The target is a putative signal-transduction protein with CBS domains, from Chloroflexota: MTAQLTVGDTMNAEVISCRTETSLREAITLLQGNRIQALVVVDGPGSLAGVFSQTDALGAWSRGLDYERSMDSPVGEFMTRDVITCMPHVDLSRAANLLTSNRIHRLVVVEERNDGRVWPIGVLSQTDIVRKLGEEGH

The starting binder is a nanobody (VHH): QLQLVESGGGLVQAGGSMRLSCAASRNLFAYEVGWHRQAPGKQRELVAKIIFYETDYADSVKGRFTISRDNTKNTVYLQMNSLKVEDTAVYYCAARFSGKPESYWGQGTQVTVSS

Predicted structure:
Amino acid sequence: MTAQLTVGDTMNAEVISCRTETSLREAITLLQGNRIQALVVVDGPGSLAGVFSQTDALGAWSRGLDYERSMDSPVGEFMTRDVITCMPHVDLSRAANLLTSNRIHRLVVVEERNDGRVWPIGVLSQTDIVRKLGEEGH
Amino acid sequence: QLQLVESGGGLVQAGGSMRLSCAASRNLFAYEVGWHRQAPGKQRELVAKIIFYETDYADSVKGRFTISRDNTKNTVYLQMNSLKVEDTAVYYCAARFSGKPESYWGQGTQVTVSS
């Protein structure tokens, strides 16, 4: 990892997302169909509202909820709202520290626009960083 | 790397409607996607654009055209209503990742509006 590698150079720029109104059923289908561990959840304009992870899905399912009623509920009721984010210009080493110090496997890469909201443009995982290090260390 | 394929063009009578599709080889959510058009002998002009779910339109089409997206199909649409002969052009889809200068273009689809 060099001082010049950034989050933007390393992140996955394909944001698999859903809206806060998306049903739990559909959100779980998106997780499975895309073989991903977390969805980015957005509000109506598309700004960041939360993350819906496999852990959130298991938590909803395991609580003994009425399966059919729960599966039709909006994902916004089950999502994690306190999302760890960073900007694409951030040094990759700083992002790695953020992941390890917070004991998380991924963060949402965002940009600010002139409305003060944050907009998801990518996802950076520990796997993405390790892969990038392997490429640099040839 | 990113491939864009336009479809849906053709011949339509003035006052009619048509929907164009821009199918992408990958997810476009964080891309600014625009529809541009070029009539014979004229410069290419931006018609409509979308980034995330926010949209913007050229004055000449505002109220008649609607841009939208379906991220599950990696597709951006242009719904064109109340078509005029002046809308006759080749329509191109273009995408640019937010904050980057590089643009990817489709091959274009012909729209011809007859009087």

Residues are numbered sequentially along each chain, without an antibody scheme. All structures and binding outcomes here are computational estimates, and none has been measured.

The site combines target strands with neighbouring loops. The binder's CDR1 lies against Glu14, Val15, Val42 and Ile121 of the target. CDR2 reaches Arg19, Pro45 and Gly46, along with Arg113, Arg117 and Trp119, while CDR3 meets Met11, Ala13, Glu111 and Ile121. Each variant is made from and compared with the best design so far, called the template. Substitutions are always in the binder.

The first variant changes Ile51 to Tyr in CDR2, where the isoleucine only grazes target Arg113. Predicted affinity is essentially unchanged, and the template stays. The tyrosine rests against Arg113, and binder Glu54 gains a salt bridge to that residue, but these added contacts bring no evident benefit.

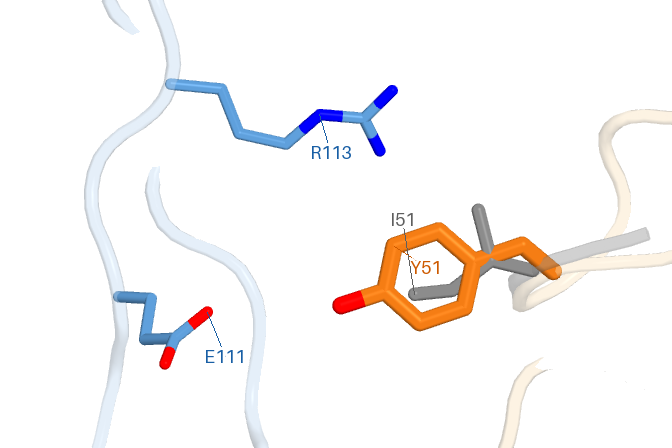
Ile51 to Tyr, with the old side chain in gray, the new one in orange, and target Glu111 and Arg113 in blue. Throughout, dashed lines are the polar contacts of just the one model drawn; the description keeps to bonds found in a majority of the models.

The next variant pairs Leu28 to Ile in CDR1 with Gly99 to Leu in CDR3. Neither original residue has a consistent contact with the target. The pair is superior by the score and becomes the template. Ile28 remains out of steady contact, whereas Leu99 packs against target Pro88 and Ile121. Covering that nonpolar patch is the likelier explanation, although the substitutions are not tested separately.

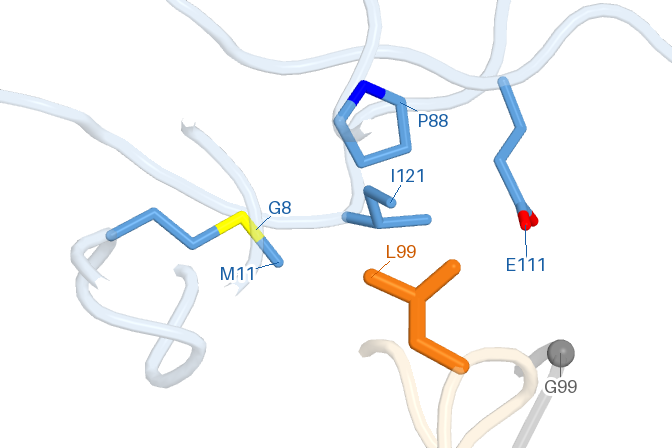
Gly99 to Leu, with target Met11, Pro88, Glu111 and Ile121.

Tyr53 to Asn replaces a CDR2 residue that lies against target Arg19 and Pro45 and shares a backbone hydrogen bond with Pro45. Predicted affinity is much lower, and the binder can no longer be placed reliably. Asparagine could make the same backbone bond, so the loss probably reflects the missing ring and its broad packing surface.

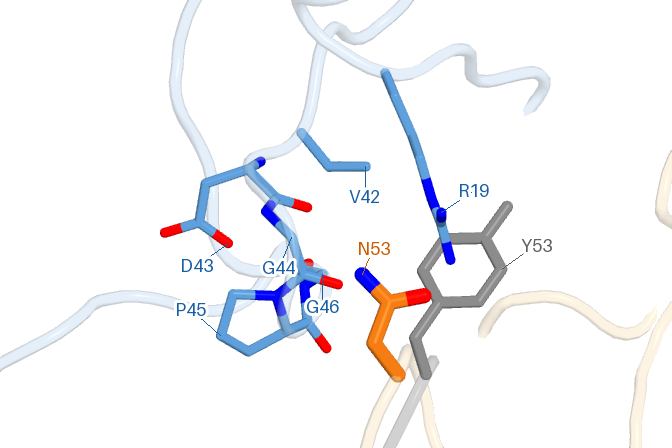
Tyr53 to Asn, overlaid on the template's pose near target Arg19, Pro45 and Gly46.

Asn27 to Arg, Ala30 to Trp, Glu54 to Leu and Phe97 to Tyr come together. In the template, Asn27 hydrogen bonds to target Glu14 and Val15, Ala30 touches Ile121, Glu54 touches Trp119, and Phe97 covers Met11, Ala13 and Ile121. This variant is far inferior by the score and has no dependable bound structure. Tryptophan may crowd the space that alanine occupies, but any of the four could be responsible.

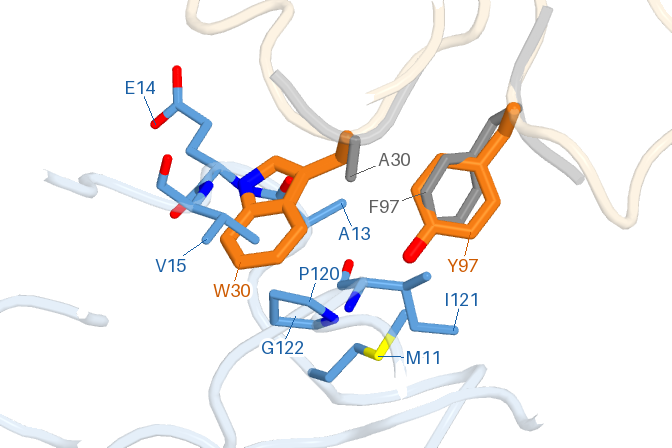
Ala30 to Trp and Phe97 to Tyr, overlaid on the template's pose near target Met11, Ala13 and Ile121.

Phe29 to Met and Phe52 to Leu exchange aromatic rings for other hydrophobic side chains. Phe29 sits on target Val15, Ser17 and Val42, and Phe52 on target Gly46, Trp119 and Pro120. The result is a much lower predicted affinity, with the binder's position uncertain. At one or both sites, the flat shape of a ring seems to matter beyond hydrophobicity alone.

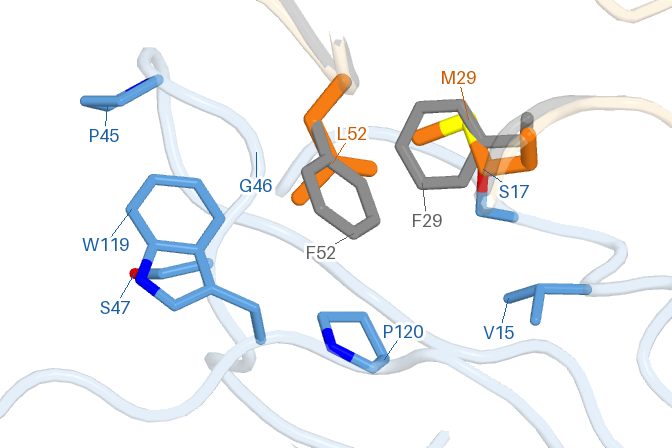
Phe29 to Met and Phe52 to Leu, overlaid on the template's pose near target Val15, Ser17, Trp119 and Pro120.

Glu54 to Tyr alters a CDR2 residue that leans on target Trp119. By the score, the variant is markedly inferior. The tyrosine keeps that contact and adds target Pro45, while binder Phe52 loses touch with Gly46. These small changes do not readily explain so large a drop.

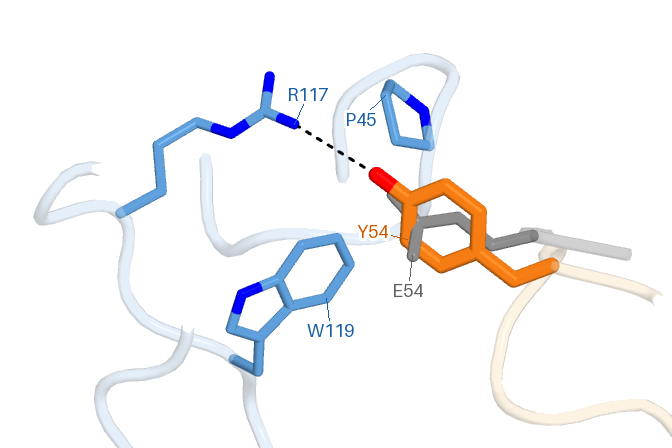
Glu54 to Tyr, with target Pro45, Arg117 and Trp119.

Another variant combines Arg26 to Lys, Ile51 to Tyr, Ser98 to Arg and Leu99 to Tyr. Beforehand, Arg26 touches target Glu14, Ile51 brushes Arg113, Ser98 hydrogen bonds to Glu111, and Leu99 covers Pro88 and Ile121. Predicted affinity is higher, and all four enter the template. Lys26 still touches Glu14, and the others converge on target Glu111: Arg98 forms a salt bridge, and both tyrosines form hydrogen bonds. Tyr99 also retains the leucine's packing. Surrounding the carboxylate with donors and a positive charge plausibly drives the gain. Tyr51 made no difference alone, so any benefit from it may depend on its new neighbours.

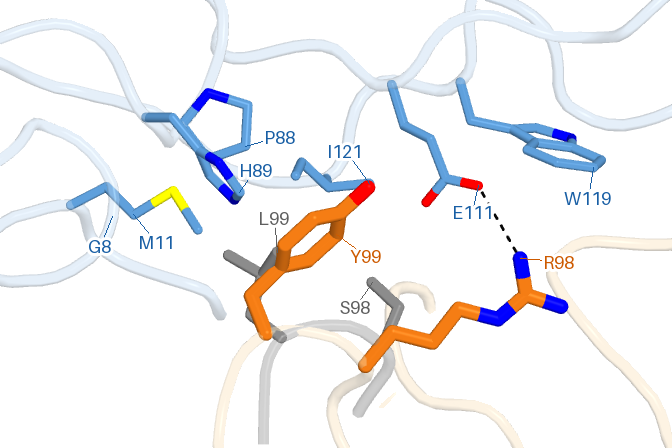
Leu99 to Tyr and Ser98 to Arg, with target Pro88, Glu111 and Ile121.

Tyr31 to Val is then combined with Tyr51 to Ile, Arg98 to Ser and Tyr99 to Gly. Tyr31 makes only glancing contact with target Ala13, while the other three engage Glu111. The variant proves far inferior by the score, and no reliable complex emerges. Stripping away the partners of Glu111 and the cover over Pro88 is a likely cost, though Val31 may contribute too.

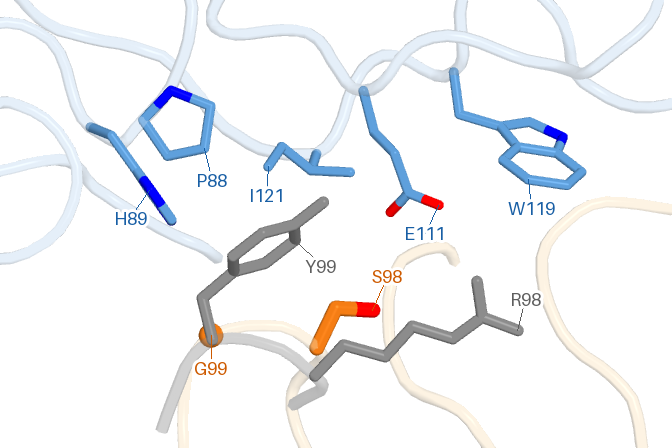
Tyr99 to Gly and Arg98 to Ser, overlaid on the template's pose near target Pro88, Glu111 and Ile121.

Arg98 to Ser, on its own, replaces the residue that forms the salt bridge with target Glu111. Predicted affinity is lower, so arginine stays. Serine still hydrogen bonds to the glutamate, but binder Tyr51 no longer packs against it. This comparison isolates position 98 and suggests that a charged partner serves Glu111 better than a short neutral one.

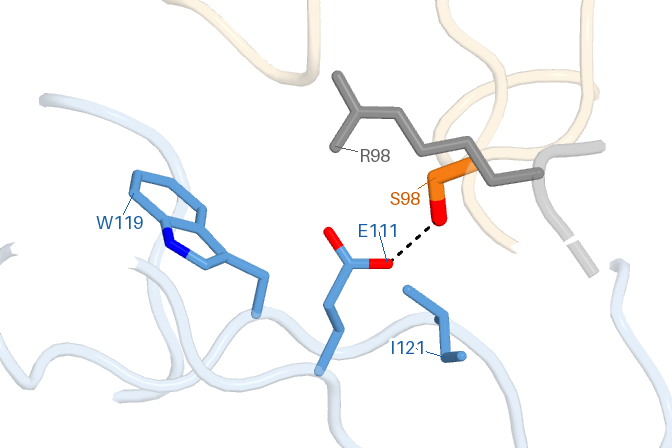
Arg98 to Ser, with target Glu111, Trp119 and Ile121.

Phe52 to Asp is paired with Phe97 to Leu. In this template, Phe52 rests on target Trp119, Pro120 and Ile121, and Phe97 on target Met11, Ala13 and Ile121. Predicted affinity is far lower, with no trustworthy placement of the binder. A carboxylate is costly to strip of water against a nonpolar surface, which makes Asp52 a reasonable suspect without clearing Leu97.

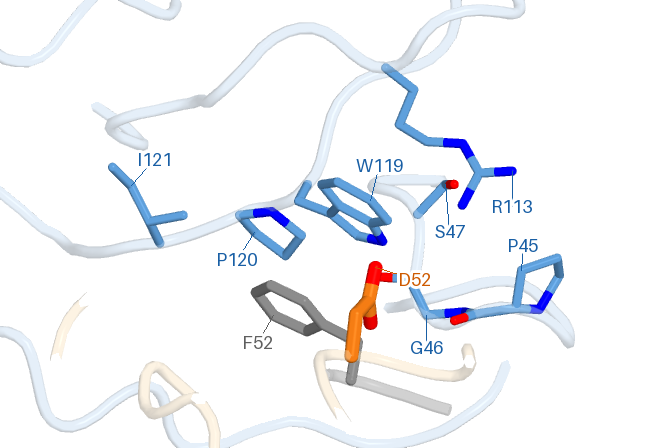
Phe52 to Asp, overlaid on the template's pose near target Trp119, Pro120 and Ile121.

Asn27 to Phe changes a CDR1 residue that touches target Glu14 and Ile16 and hydrogen bonds to the backbone of Val15. The variant is greatly inferior by the score, and its binding geometry is unresolved. A phenyl ring cannot supply that hydrogen bond and may be too bulky so close to the target's main chain.

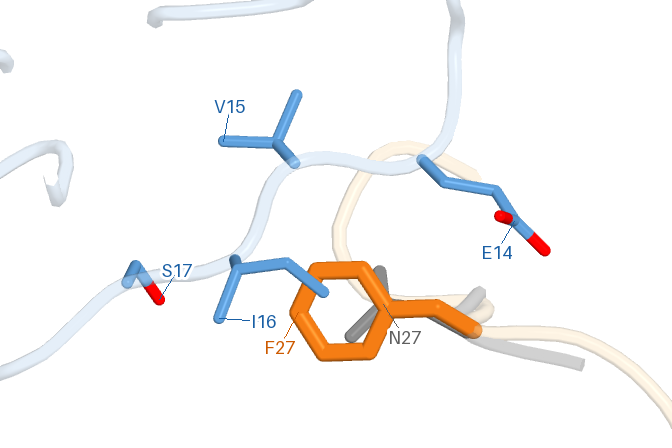
Asn27 to Phe, overlaid on the template's pose near target Glu14, Val15 and Ile16.

The next set is Lys26 to Asn, Tyr51 to Ile, Tyr53 to Asp and Lys100 to Ser. On the target, Lys26 contacts Glu14; Tyr51 contacts Glu111 and Trp119; Tyr53 contacts Arg19, Pro45 and Gly46; and Lys100 just reaches Gly8. Predicted affinity comes out much lower, and the model cannot settle on a complex. Losing the Tyr53 ring could be enough, given the asparagine result, but the effects cannot be separated.

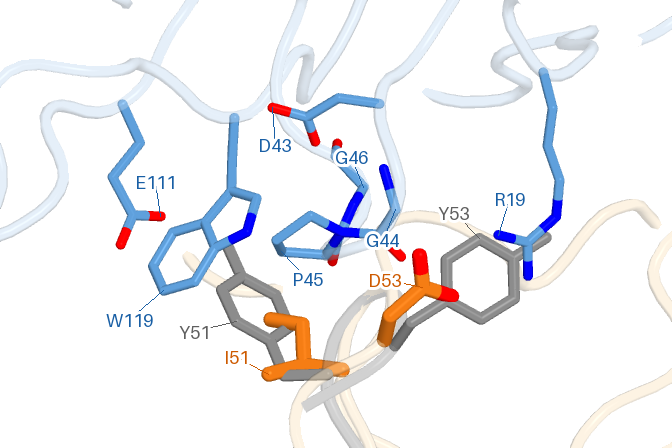
Tyr53 to Asp and Tyr51 to Ile, overlaid on the template's pose near target Arg19, Pro45, Glu111 and Trp119.

Phe97 to His changes the CDR3 ring that sits on target Met11, Ala13 and Ile121. This variant is superior by the score and becomes the template. Histidine gives up Met11, keeps the other packing and hydrogen bonds to the backbone of Ile121. Elsewhere, binder Lys100 gains a hydrogen bond to target Gly8 and Asn27 regains one to Glu14, while Tyr53 loses its backbone bond to Pro45. The site appears to suit a compact ring that can also satisfy a polar main-chain group.

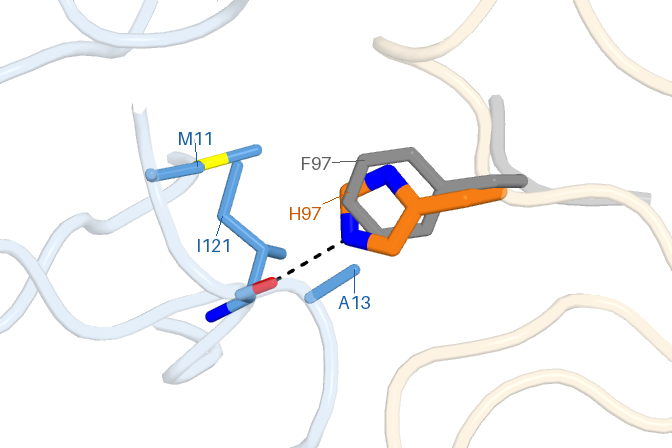
Phe97 to His, with target Met11, Ala13 and Ile121.

Ala30 to Leu and Arg98 to Phe replace an alanine lying against target Val15 and Ile121 and the arginine paired with Glu111. Together they give a far lower predicted affinity and no credible bound arrangement. Phenylalanine cannot form the salt bridge, and leucine may overfill a tight space, so either could contribute.

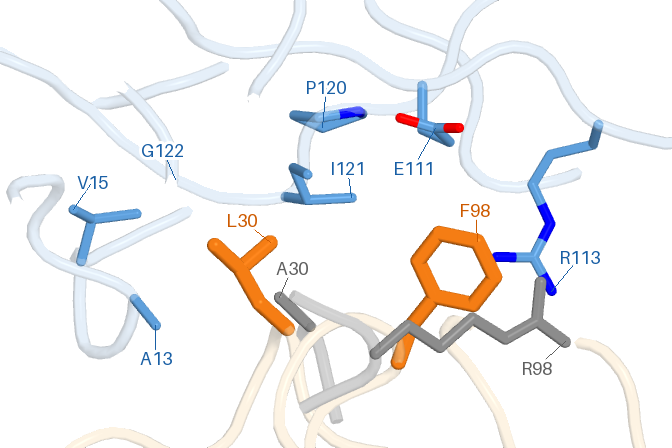
Ala30 to Leu and Arg98 to Phe, with target Val15, Glu111 and Ile121.

Asn27 to Leu comes with Tyr53 to Glu. Asn27 hydrogen bonds to target Glu14 and Val15, while Tyr53 now hydrogen bonds to Arg19 as well as packing there and on Pro45 and Gly46. The pair is far inferior by the score. The binder shifts, with Leu27 touching target Val15 and Glu53 forming a salt bridge to Arg113. Binder Phe29 leaves its patch around Val15 for Gly46 and Trp119. The new salt bridge apparently cannot repay the loss of the original fit.

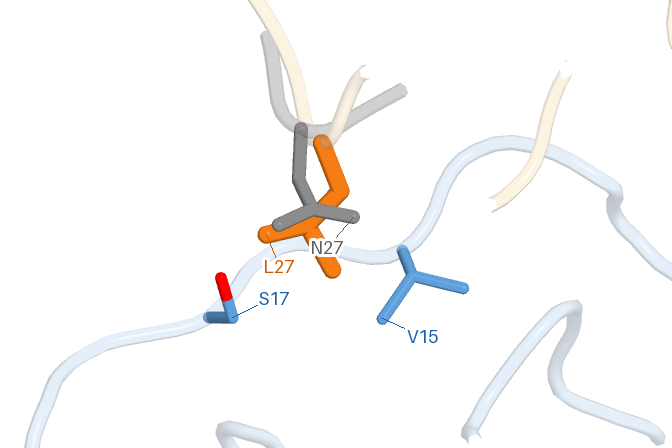
Asn27 to Leu, with the template laid onto the variant's pose near target Val15 and Ser17.

Phe52 to Met replaces the ring spanning target Trp119, Pro120 and Ile121. Predicted affinity is lower. Methionine keeps only the Trp119 contact, and in CDR1, Phe29 loses target Ser17 and Ala30 loses Val15. A flexible chain probably covers this surface less well than a rigid ring, and may seat the neighbouring loop less firmly.

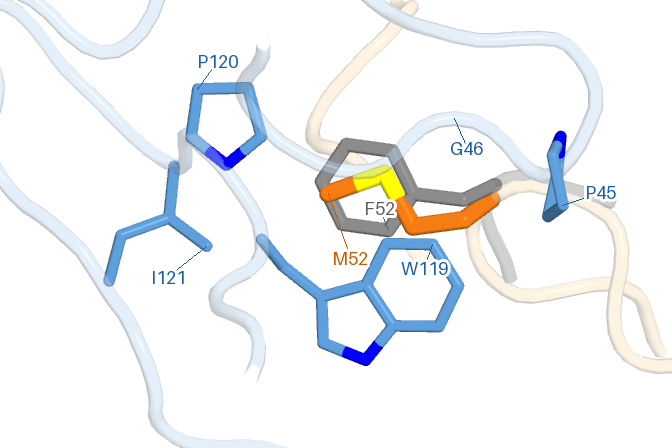
Phe52 to Met, with target Trp119, Pro120 and Ile121.

Tyr53 to Pro and Tyr99 to Asp are made together. The first tyrosine contacts target Arg19, Pro45 and Gly46, and the second contacts Pro88, Glu111 and Ile121. By the score this variant is much inferior, and its placement is unreliable. Proline removes the aromatic surface and may distort CDR2, while aspartate would bring a negative charge near Glu111.

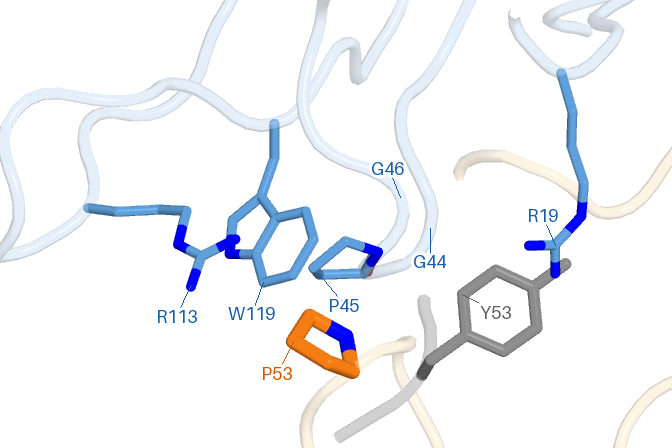
Tyr53 to Pro, overlaid on the template's pose near target Arg19, Pro45 and Gly46.

Glu54 to Asp and Tyr99 to Trp alter the residue touching target Trp119 and the ring contacting Pro88, Glu111 and Ile121. Predicted affinity is about the same, so the template is retained. Asp54 still touches Trp119. Trp99 loses the hydrogen bond to Glu111 but packs on target Met11, Pro88 and Ile121, suggesting that broader packing can compensate.

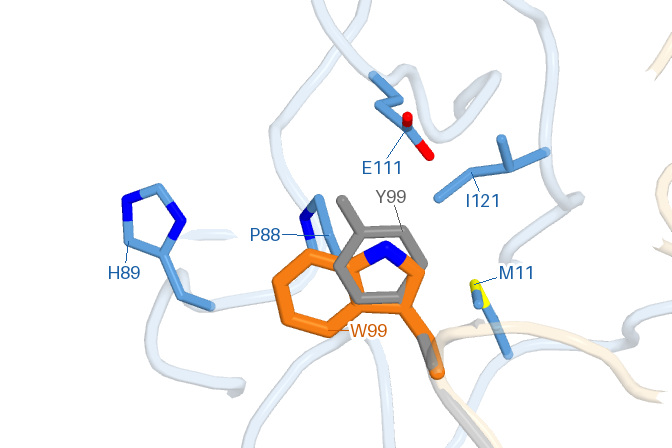
Tyr99 to Trp, with target Met11, Pro88, Glu111 and Ile121.

The best design carries Arg26 to Lys, Leu28 to Ile, Ile51 to Tyr, Phe97 to His, Ser98 to Arg and Gly99 to Tyr. Its predicted affinity is far higher than that of the starting nanobody, and its interface is modelled with confidence.

Its sequence is: QLQLVESGGGLVQAGGSMRLSCAASKNIFAYEVGWHRQAPGKQRELVAKIYFYETDYADSVKGRFTISRDNTKNTVYLQMNSLKVEDTAVYYCAARHRYKPESYWGQGTQVTVSS

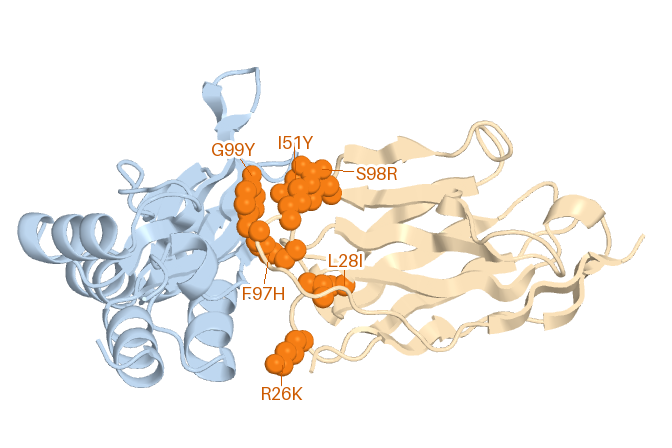
The whole final complex, with the target in pale blue, the binder in pale orange, and side chains that differ from the start as orange spheres.

The predictions favor a binder that combines aromatic packing with well-placed polar groups. In CDR3, that means histidine at 97 to reach the backbone of target Ile121, arginine at 98 to pair with Glu111, and a large side chain at 99 to cover Pro88 and Ile121. Tyrosine fills that role, and tryptophan appears comparable. Binder Lys100 adds hydrogen bonds to the target backbone at Gly8, Asp9 and Met11.

In CDR2, they favor phenylalanine at 52 against target Trp119 and Pro120, and tyrosine at 53 against Arg19 and Pro45. Tyrosine at 51 can join the group around Glu111, though it shows no benefit alone, and either acidic residue seems acceptable at 54. In CDR1, they favor asparagine at 27 for bonding to the backbone of target Val15. Phenylalanine at 29 and a small residue at 30 also look worth keeping, although that evidence comes only from combined substitutions.

The changes to avoid, by these predictions, are removing the aromatic rings at 52 or 53, putting a hydrophobic residue at 27 or tyrosine at 54, and giving up the positive charge at 98. Every variant with an acidic residue at 52, 53 or 99 also fares poorly, though always alongside other changes.